The target was the PBSX family phage terminase large subunit from Bacillota.

Target sequence: MTPLIEKEVNPHFEHFLFDWNQKFQFLVGGYGSSKSYHIALKLILKLLEEKRTALVIREVYDTHRESTFSLLQEIVSDLGIDRVVKCRSSPLALTFRNGSSILFKGLDKPEKLKSINNISIIWIEECSEVSYEGFKELLGRLRHPSLPLYMMLSTNPVGQDNWTYRHFFRDEQLKRFVLDDETLYKKRTVVIKDTYYHHSTAEDNLFLPKSYVKQLDELK

Starting nanobody, numbered sequentially along the chain: DVQLVESGGGSVQAGGSLRLSCAASGRTFRILLTAWFRQAPGKEREFVVAILTKSGISSYADSVKGRFTISVDNAKDTVYLQMNSLKPEDTAVYYCAALGIDAEDGDPEFYWGLGTQVTVSS

In silico complex, binder last:
């Protein structure tokens, strides 16, 4: 069966790090693809430029400490901006001198989402591990009176039964593919309507040191 | 205010090399990240390379990987783009862009240069 993916499937010319043209930004990649690093850096650069409150989500809150939070701390150090961005571990947060902030929550404690207002950016790390209902809840929390809204999602490749595949690659109402994974893997980046899709491997990593990439090549 | 100034553009035959530089002028300015973009006539601006100034971590567009090298001279607050094995399709106006902080711990701001022309002939 040939997938029907003709509508609005375009190669994308702008580098992911600086492109905020689509509401949804869906990154898929296996081990060694630093997609989380790219999202984290992109988020910090955006919040340095514009005052925003962003929400970083994992299924289990405590896993932030050794993943997304640690990664954001690393990027603050890599940029040399510890005087402009303060990382707090109780509770987990980044606060920016311009008034921007990054909050961390887990879907394992949904009651803690109730008090959050004016969230204009959400990052769901390992989004295949959260439920579709959790995703829909987060969409409802993504609102701001005047700012454009963005959601960045990252995952390893998943099977067609996972909600992320059904939502982003298929139209369940029409029983058709919107985009198939073979097309995405060949083109690496695709834009369809309000969604930017990116597939990456270790060799496609934008910010790996050259010595690390050479080391990976030697192990093949 | 702070002004980014590109230099080093010009004309070269295919296979040749050019080195672009990007420097901030005006008041003291600490650059956190520098990126190069380029725009050919009738095309949209495209990313070339970025570097995080402190760590030296860099990333290149696929079209220039292996041919272009970005580097930083922290003593001069200048970023260089060494362009080797130039091709006619590299012909474009090259723009330096930087995220920087005033030396007095001001807020980070993103700045663009005015561009420098690179022309590569067959």
């Amino acid at each position: 069966m040939t997938p029907l993916i003709e509508k609005e499937v375009n190669p994308h010319f702008e580098h992911f790090l600086f492109d905020w043209n689509q509401k949804f930004q869906f990154l898929v990649g296996g081990y060694g693809s630093s997609k989380s690093y790219h999202i984290a850096l992109k988020l910090i650069l955006k919040l340095l430029e514009e005052k925003r409150t962003a929400l970083v989500i994992r299924e289990v809150y405590d896993t932030h400490r050794e993943s997304t939070f640690s990664l954001l701390q690393e990027i603050v150090s890599d940029l040399g901006i510890d005087r402009v961005v303060k990382c707090r571990s109780s509770p987990l947060a980044l606060t920016f001198r311009n008034g921007s902030s990054i909050l961390f929550k887990g879907l394992d404690k949904p009651e803690k989402l109730k008090s959050i207002n004016n969230i204009s950016i959400i990052w769901i790390e390992e989004c295949s591990e959260v439920s579709y209902e959790g995703f829909k809840e987060l969409l409802g929390r993504l609102r701001h009176p005047s700012l454009p809204l963005y959601m960045m999602l990252s995952t390893n490749p998943v099977g067609q039964d996972n909600w992320t595949y059904r939502h982003f690659f298929r139209d369940e109402q029409l029983k058709r593919f919107v985009l198939d994974d073979e097309t995405l893997y060949k083109k690496r980046t695709v834009v369809i309507k309000d969604t930017y899709y990116h597939h990456s491997t270790a060799e496609d990593n934008l910010f790996l040191p050259k010595s690390y990439v050479k080391q990976l090549d030697e192990l093949k | 205010d702070v002004q980014l100034v590109e230099s080093g553009g010009g004309s070269v035959q295919a296979g040749g090399s050019l080195r672009l530089s990007c420097a901030a002028s005006g008041r003291t300015f600490r650059i956190l990240l520098t990126a190069w973009f380029r725009q050919a006539p009738g095309k949209e601006r495209e990313f070339v390379v970025a570097i995080l100034t402190k760590s030296g971590i860099s990333s290149y567009a696929d079209s220039v990987k292996g041919r272009f090298t970005i580097s930083v001279d922290n003593a001069k607050d200048t970023v260089y783009l060494q362009m080797n094995s130039l091709k006619p399709e590299d012909t474009a106006v090259y723009y330096c862009a930087a995220l920087g902080i005033d030396a007095e711990d001001g807020d980070p701001e993103f700045y663009w240069g005015l561009g420098t022309q690179v022309t590569v002939s067959s």

All structures and binding effects described here were inferred by computation, not measured.

The first candidate carried Leu33→Pro in the binder's CDR1, where the leucine had rested against the target's Leu45. Computed binding went down sharply, and no reliable pose emerged. Proline probably removed a useful hydrophobic contact or distorted the backbone. The starting design remained the reference, the best design so far.

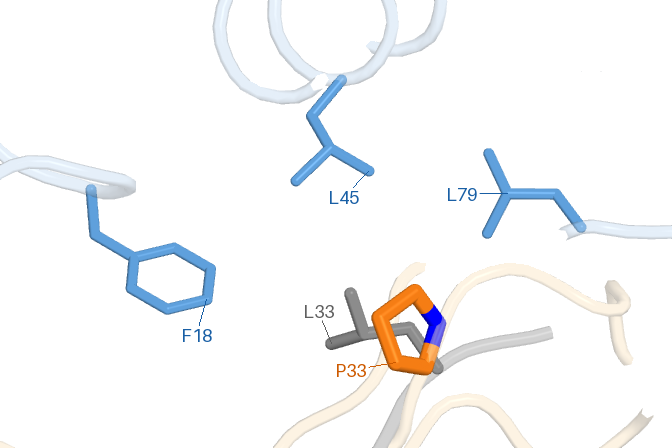
Leu33→Pro, overlaid on the reference pose near target Phe18, Leu45 and Leu79, with the old side chain gray, the new one orange and target residues blue. In every panel, a dashed line is a polar contact in that particular model; a bond that most other predictions lack is treated as absent in the text.

The second candidate combined Lys54→Asn in CDR2 with Ala103→Leu and Pro108→Ala in CDR3. Lys54 had touched target Asp78 and Pro108 target Val84, while Ala103 had no consistent partner. This was a far better predicted binder and became the reference.

In a shifted pose, Asn54 hydrogen-bonded to the backbone of target Ser77 and Asp78 and lay against Leu79. Its short amide plausibly suited the exposed backbone at this helix end. The backbone of Leu103 bonded to target Arg97, as did that of Glu104, and Ala108 met target Leu48 with a hydrogen bond between backbones, perhaps using the NH that proline lacks. Binder Leu33 moved from target Leu45 to Phe18, which lost contact with binder Ala35 and Phe37. No single mutation could be given the credit.

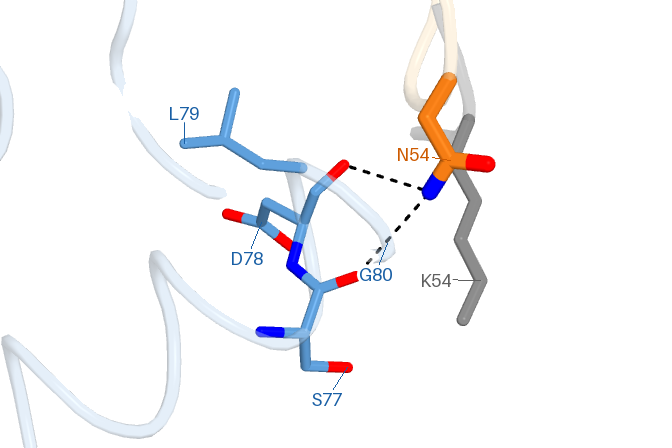
Lys54→Asn beside target Ser77, Asp78, Leu79 and Gly80.

Next, Asn54→Asp altered the binder amide that bonded to the backbone of target Ser77 and Asp78. The result was a large predicted loss, with no dependable placement on the target. Aspartate matches asparagine in size but cannot donate hydrogen bonds to backbone carbonyls, and its charge was probably unwelcome beside target Asp78.

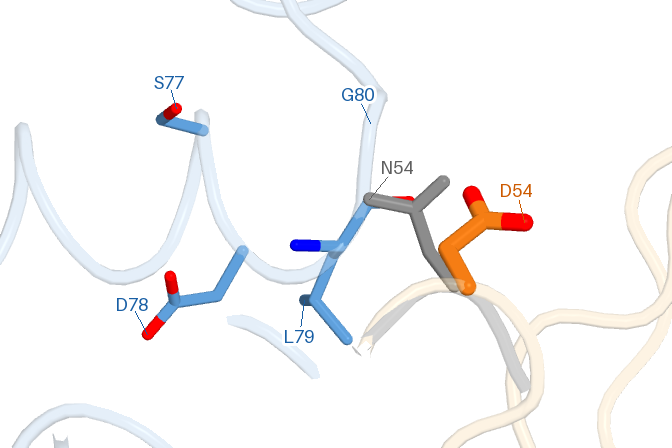
Asn54→Asp, overlaid on the reference pose near target Ser77, Asp78 and Leu79.

The fourth candidate brought together Leu33→Tyr in CDR1 and Leu52→Phe and Ser55→Asn in CDR2. The leucines had contacted target Phe18 and Phe207, respectively, and Ser55 had grazed Asp78. Computed binding fell steeply. The nanobody adopted a different pose, with Tyr33 against target Phe18 and Leu45, Phe52 against Val9, Leu17 and Phe18, and Asn55 just reaching Glu6. The larger rings may not have fitted the earlier arrangement.

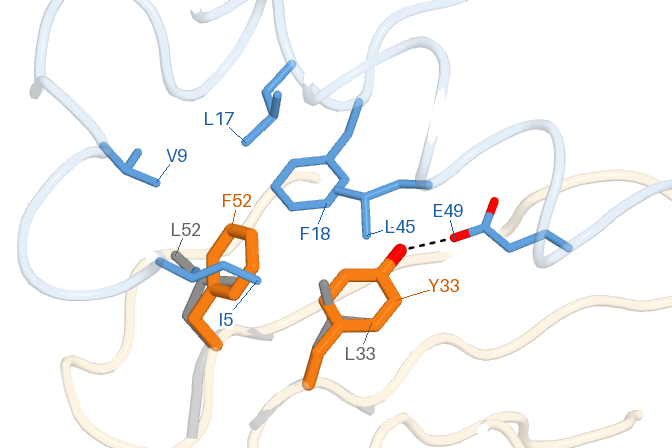
Leu52→Phe and Leu33→Tyr near target Val9, Leu17, Phe18 and Leu45, with the reference overlaid on the candidate's pose.

Another candidate carried Leu33→Asp, Leu103→Lys and Ala108→Gly, at binder positions that had engaged target Phe18, Arg97 and Leu48, respectively. It was a much poorer predicted binder and could not be positioned with confidence. A charge facing a hydrophobic patch was a plausible cause, although either CDR3 mutation could have contributed.

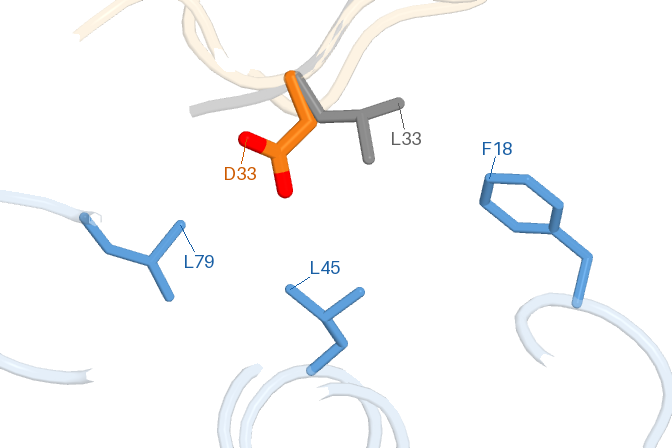
Leu33→Asp, overlaid on the reference pose near target Phe18, Leu45 and Leu79.

The sixth candidate had one mutation in each CDR: Arg30→Tyr, Ser58→Lys and Leu99→Val. Arg30 had bonded to the backbone of target Gly80, Ser58 had brushed Leu206 and Phe207, and Leu99 had leaned on Leu45 and Glu49. Computed binding was essentially unchanged, so the reference stayed. Tyr30 bonded to the backbone of target Leu79, Lys58 kept the same faint contacts, and Val99 met target Phe18. Comparable interactions seemed to have been traded, though opposing effects could also have cancelled.

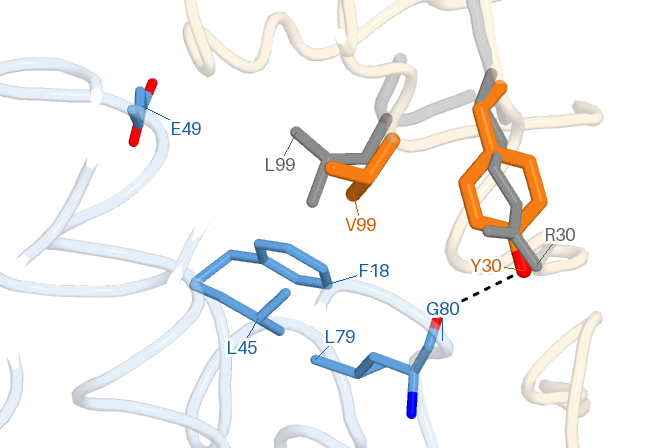
Arg30→Tyr and Leu99→Val with target Phe18, Leu45, Glu49, Leu79 and Gly80.

Then came Ile57→Arg in CDR2, with Asp105→Thr and Gly106→Asp in CDR3. Ile57 had lain on target Phe207, and the other two had hydrogen-bonded through their backbones to target Asn98. A large predicted loss followed. Arg57 formed salt bridges with target Glu74 and Asp78 while touching Phe207 and Pro209, and Asp106 paired with target Arg97. However, Thr105 had no steady partner, Leu33 left target Phe18, and Asn54 lost its bond to Asp78. The new charge pairs apparently did not repay the lost packing and backbone bonds.

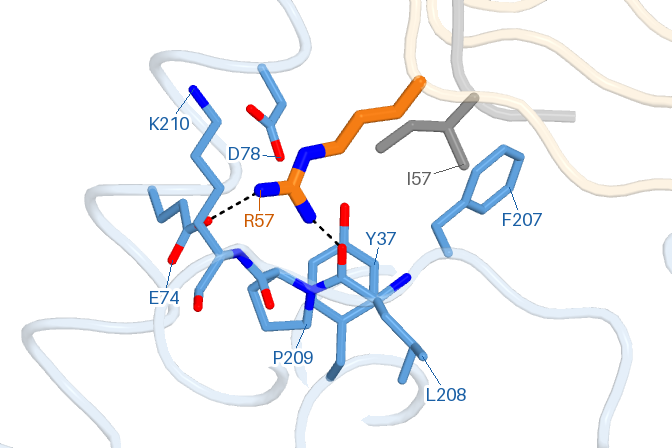
Ile57→Arg among target Glu74, Asp78, Phe207 and Pro209.

The eighth candidate, Leu52→Ala, shortened a CDR2 side chain that had pressed against target Phe207. Computed binding went down greatly, leaving the pose uncertain. A methyl group was probably too small to fill the leucine's hydrophobic space.

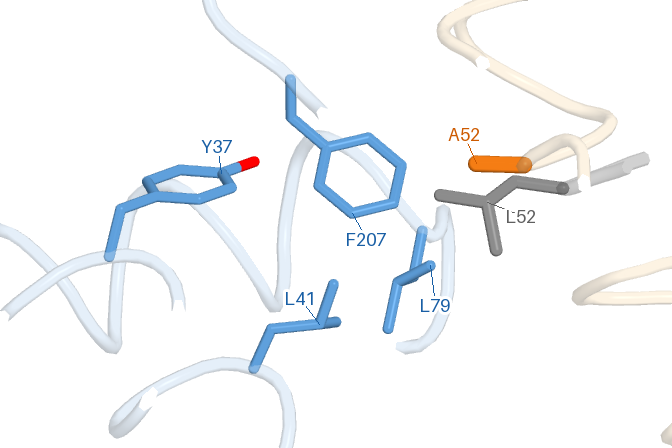
Leu52→Ala with target Tyr37, Leu41, Leu79 and Phe207.

Leu52→Phe, now on its own, enlarged that same neighbor of target Phe207. This too was a far poorer predicted binder, without a trustworthy pose. Taken with the alanine result, it suggested that the site selected for leucine's size and shape as well as its hydrophobicity.

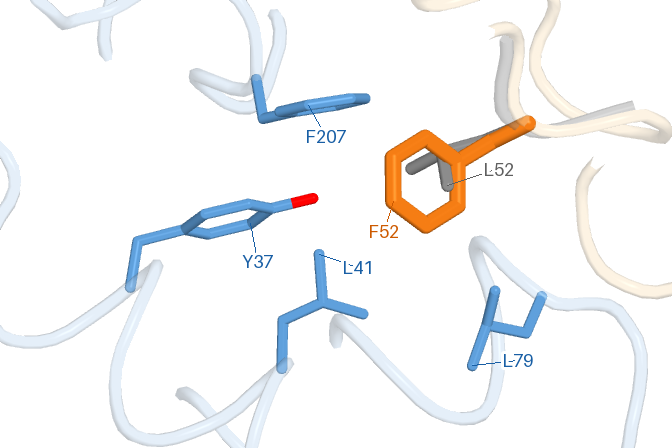
Leu52→Phe, overlaid on the reference pose near target Tyr37, Leu41, Leu79 and Phe207.

The tenth candidate carried Leu33→Ser at the CDR1 contact with target Phe18. The predicted loss was large, and no convincing complex was obtained. Serine has neither a charge nor proline's constraint, so losing leucine's hydrophobic fit was the simplest explanation shared by the variants at this position.

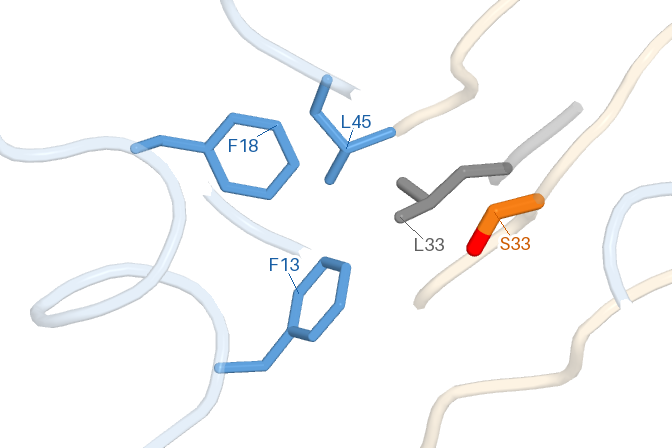
Leu33→Ser with target Phe13, Phe18 and Leu45.

In CDR3, Leu103→Thr replaced a residue whose backbone had bonded to target Arg97. Computed binding went down. Yet Thr103 kept that bond, and binder Ile57 added a contact with target Leu208, so the contacts did not explain the preference for leucine.

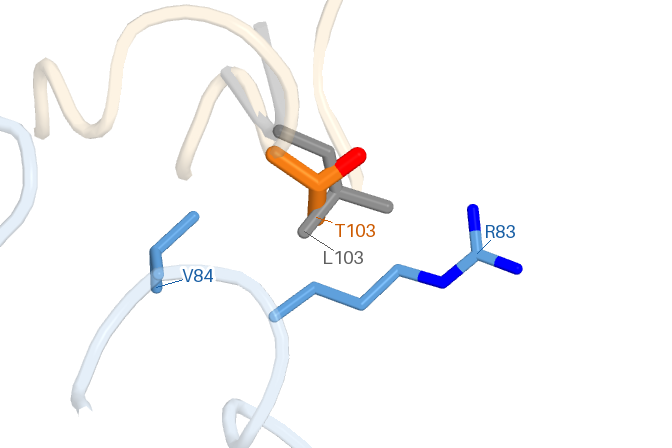
Leu103→Thr near target Arg83 and Val84.

Nearby, Ile101→Leu moved the branch point of a binder side chain that had touched target Leu48. Predicted binding held about level, and the mutation was not kept. Leu101 instead met target Ile81 and Val84, while binder Glu104 lost its bond to Arg97, and binder Leu33 and Phe47 gained contacts with Phe207 and Leu206, respectively. These exchanges appeared to balance.

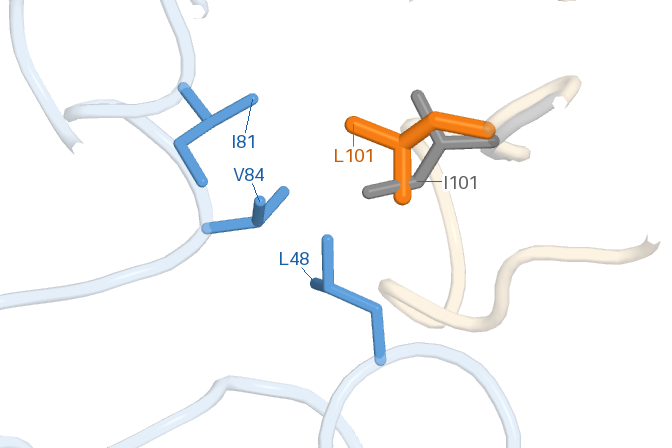
Ile101→Leu with target Leu48, Ile81 and Val84.

The thirteenth candidate carried Ser58→Thr in CDR2, where serine had only skimmed target Leu206 and Phe207. Computed binding went up, making this the reference. Thr58 itself scarcely reached Phe207, but the pose shifted. In the binder's framework, Phe37 regained target Phe18 and Phe47 moved from Glu14 to His15, while binder Ser59 bonded to the backbone of target Asn205. The benefit was probably indirect, perhaps because branched threonine steadied the local strand.

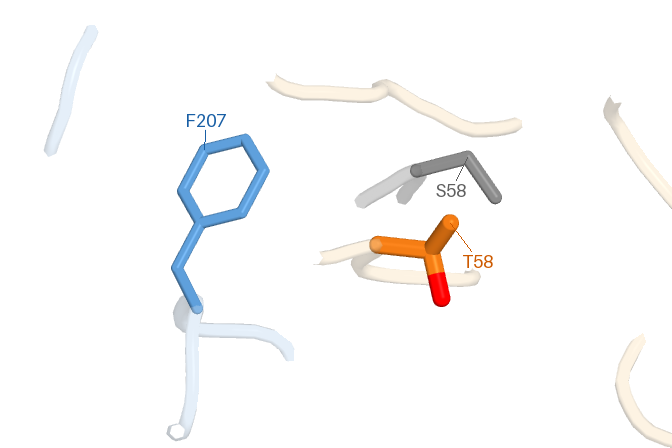
Ser58→Thr beside target Phe207.

The next candidate joined Leu52→Tyr and Gly56→Asp in CDR2 with Phe110→Leu in CDR3. Leu52 had sat against target Leu41 and Phe207, Gly56 had grazed Lys210, and Phe110 had contacted Phe18 and Glu49. It was a much poorer predicted binder, with no reliable pose. A ring at position 52 was a likely contributor, given the phenylalanine result, but the three effects could not be separated.

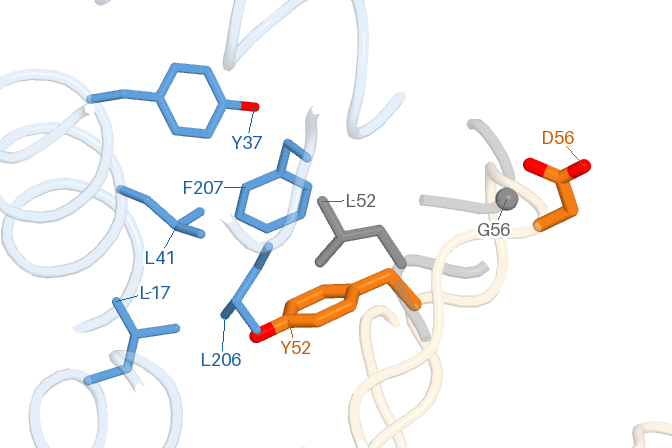
Leu52→Tyr and Gly56→Asp with target Leu17, Tyr37, Leu41, Leu206 and Phe207.

The best design overall was the thirteenth candidate, carrying Lys54→Asn, Ser58→Thr, Ala103→Leu and Pro108→Ala. It was a far better predicted binder than the start, and its interface was modelled with moderate confidence.

Final sequence: DVQLVESGGGSVQAGGSLRLSCAASGRTFRILLTAWFRQAPGKEREFVVAILTNSGITSYADSVKGRFTISVDNAKDTVYLQMNSLKPEDTAVYYCAALGIDLEDGDAEFYWGLGTQVTVSS

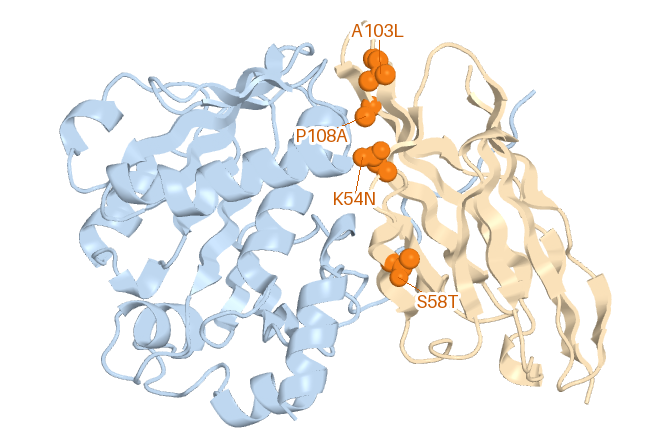
The whole final complex, with the target pale blue, the binder pale orange and the side chains that differ from the start as orange spheres.

Against this target, the predictions favored a closely fitted hydrophobic core. Binder Leu33 lay against target Phe18 and Phe207, and Leu52 against Leu41 and Phe207. Binder Phe37, Phe47 and Phe110 also gathered around Phe18, and Ile57 covered Phe207. Around that core they favored hydrogen bonds involving backbone: a neutral amide at binder position 54 for the helix end at target Asp78, and a CDR3 whose main chain reached target Leu48, Arg97 and Asn98. Leucine was preferred to threonine at binder position 103, and threonine to serine at 58, while Ala108 was never tested alone. Positions 30, 99 and 101 tolerated the substitutions tried. The predictions argued against proline or polar residues at 33, a much smaller or aromatic side chain at 52, a negative charge at 54, and salt bridges gained at the expense of existing packing and backbone bonds.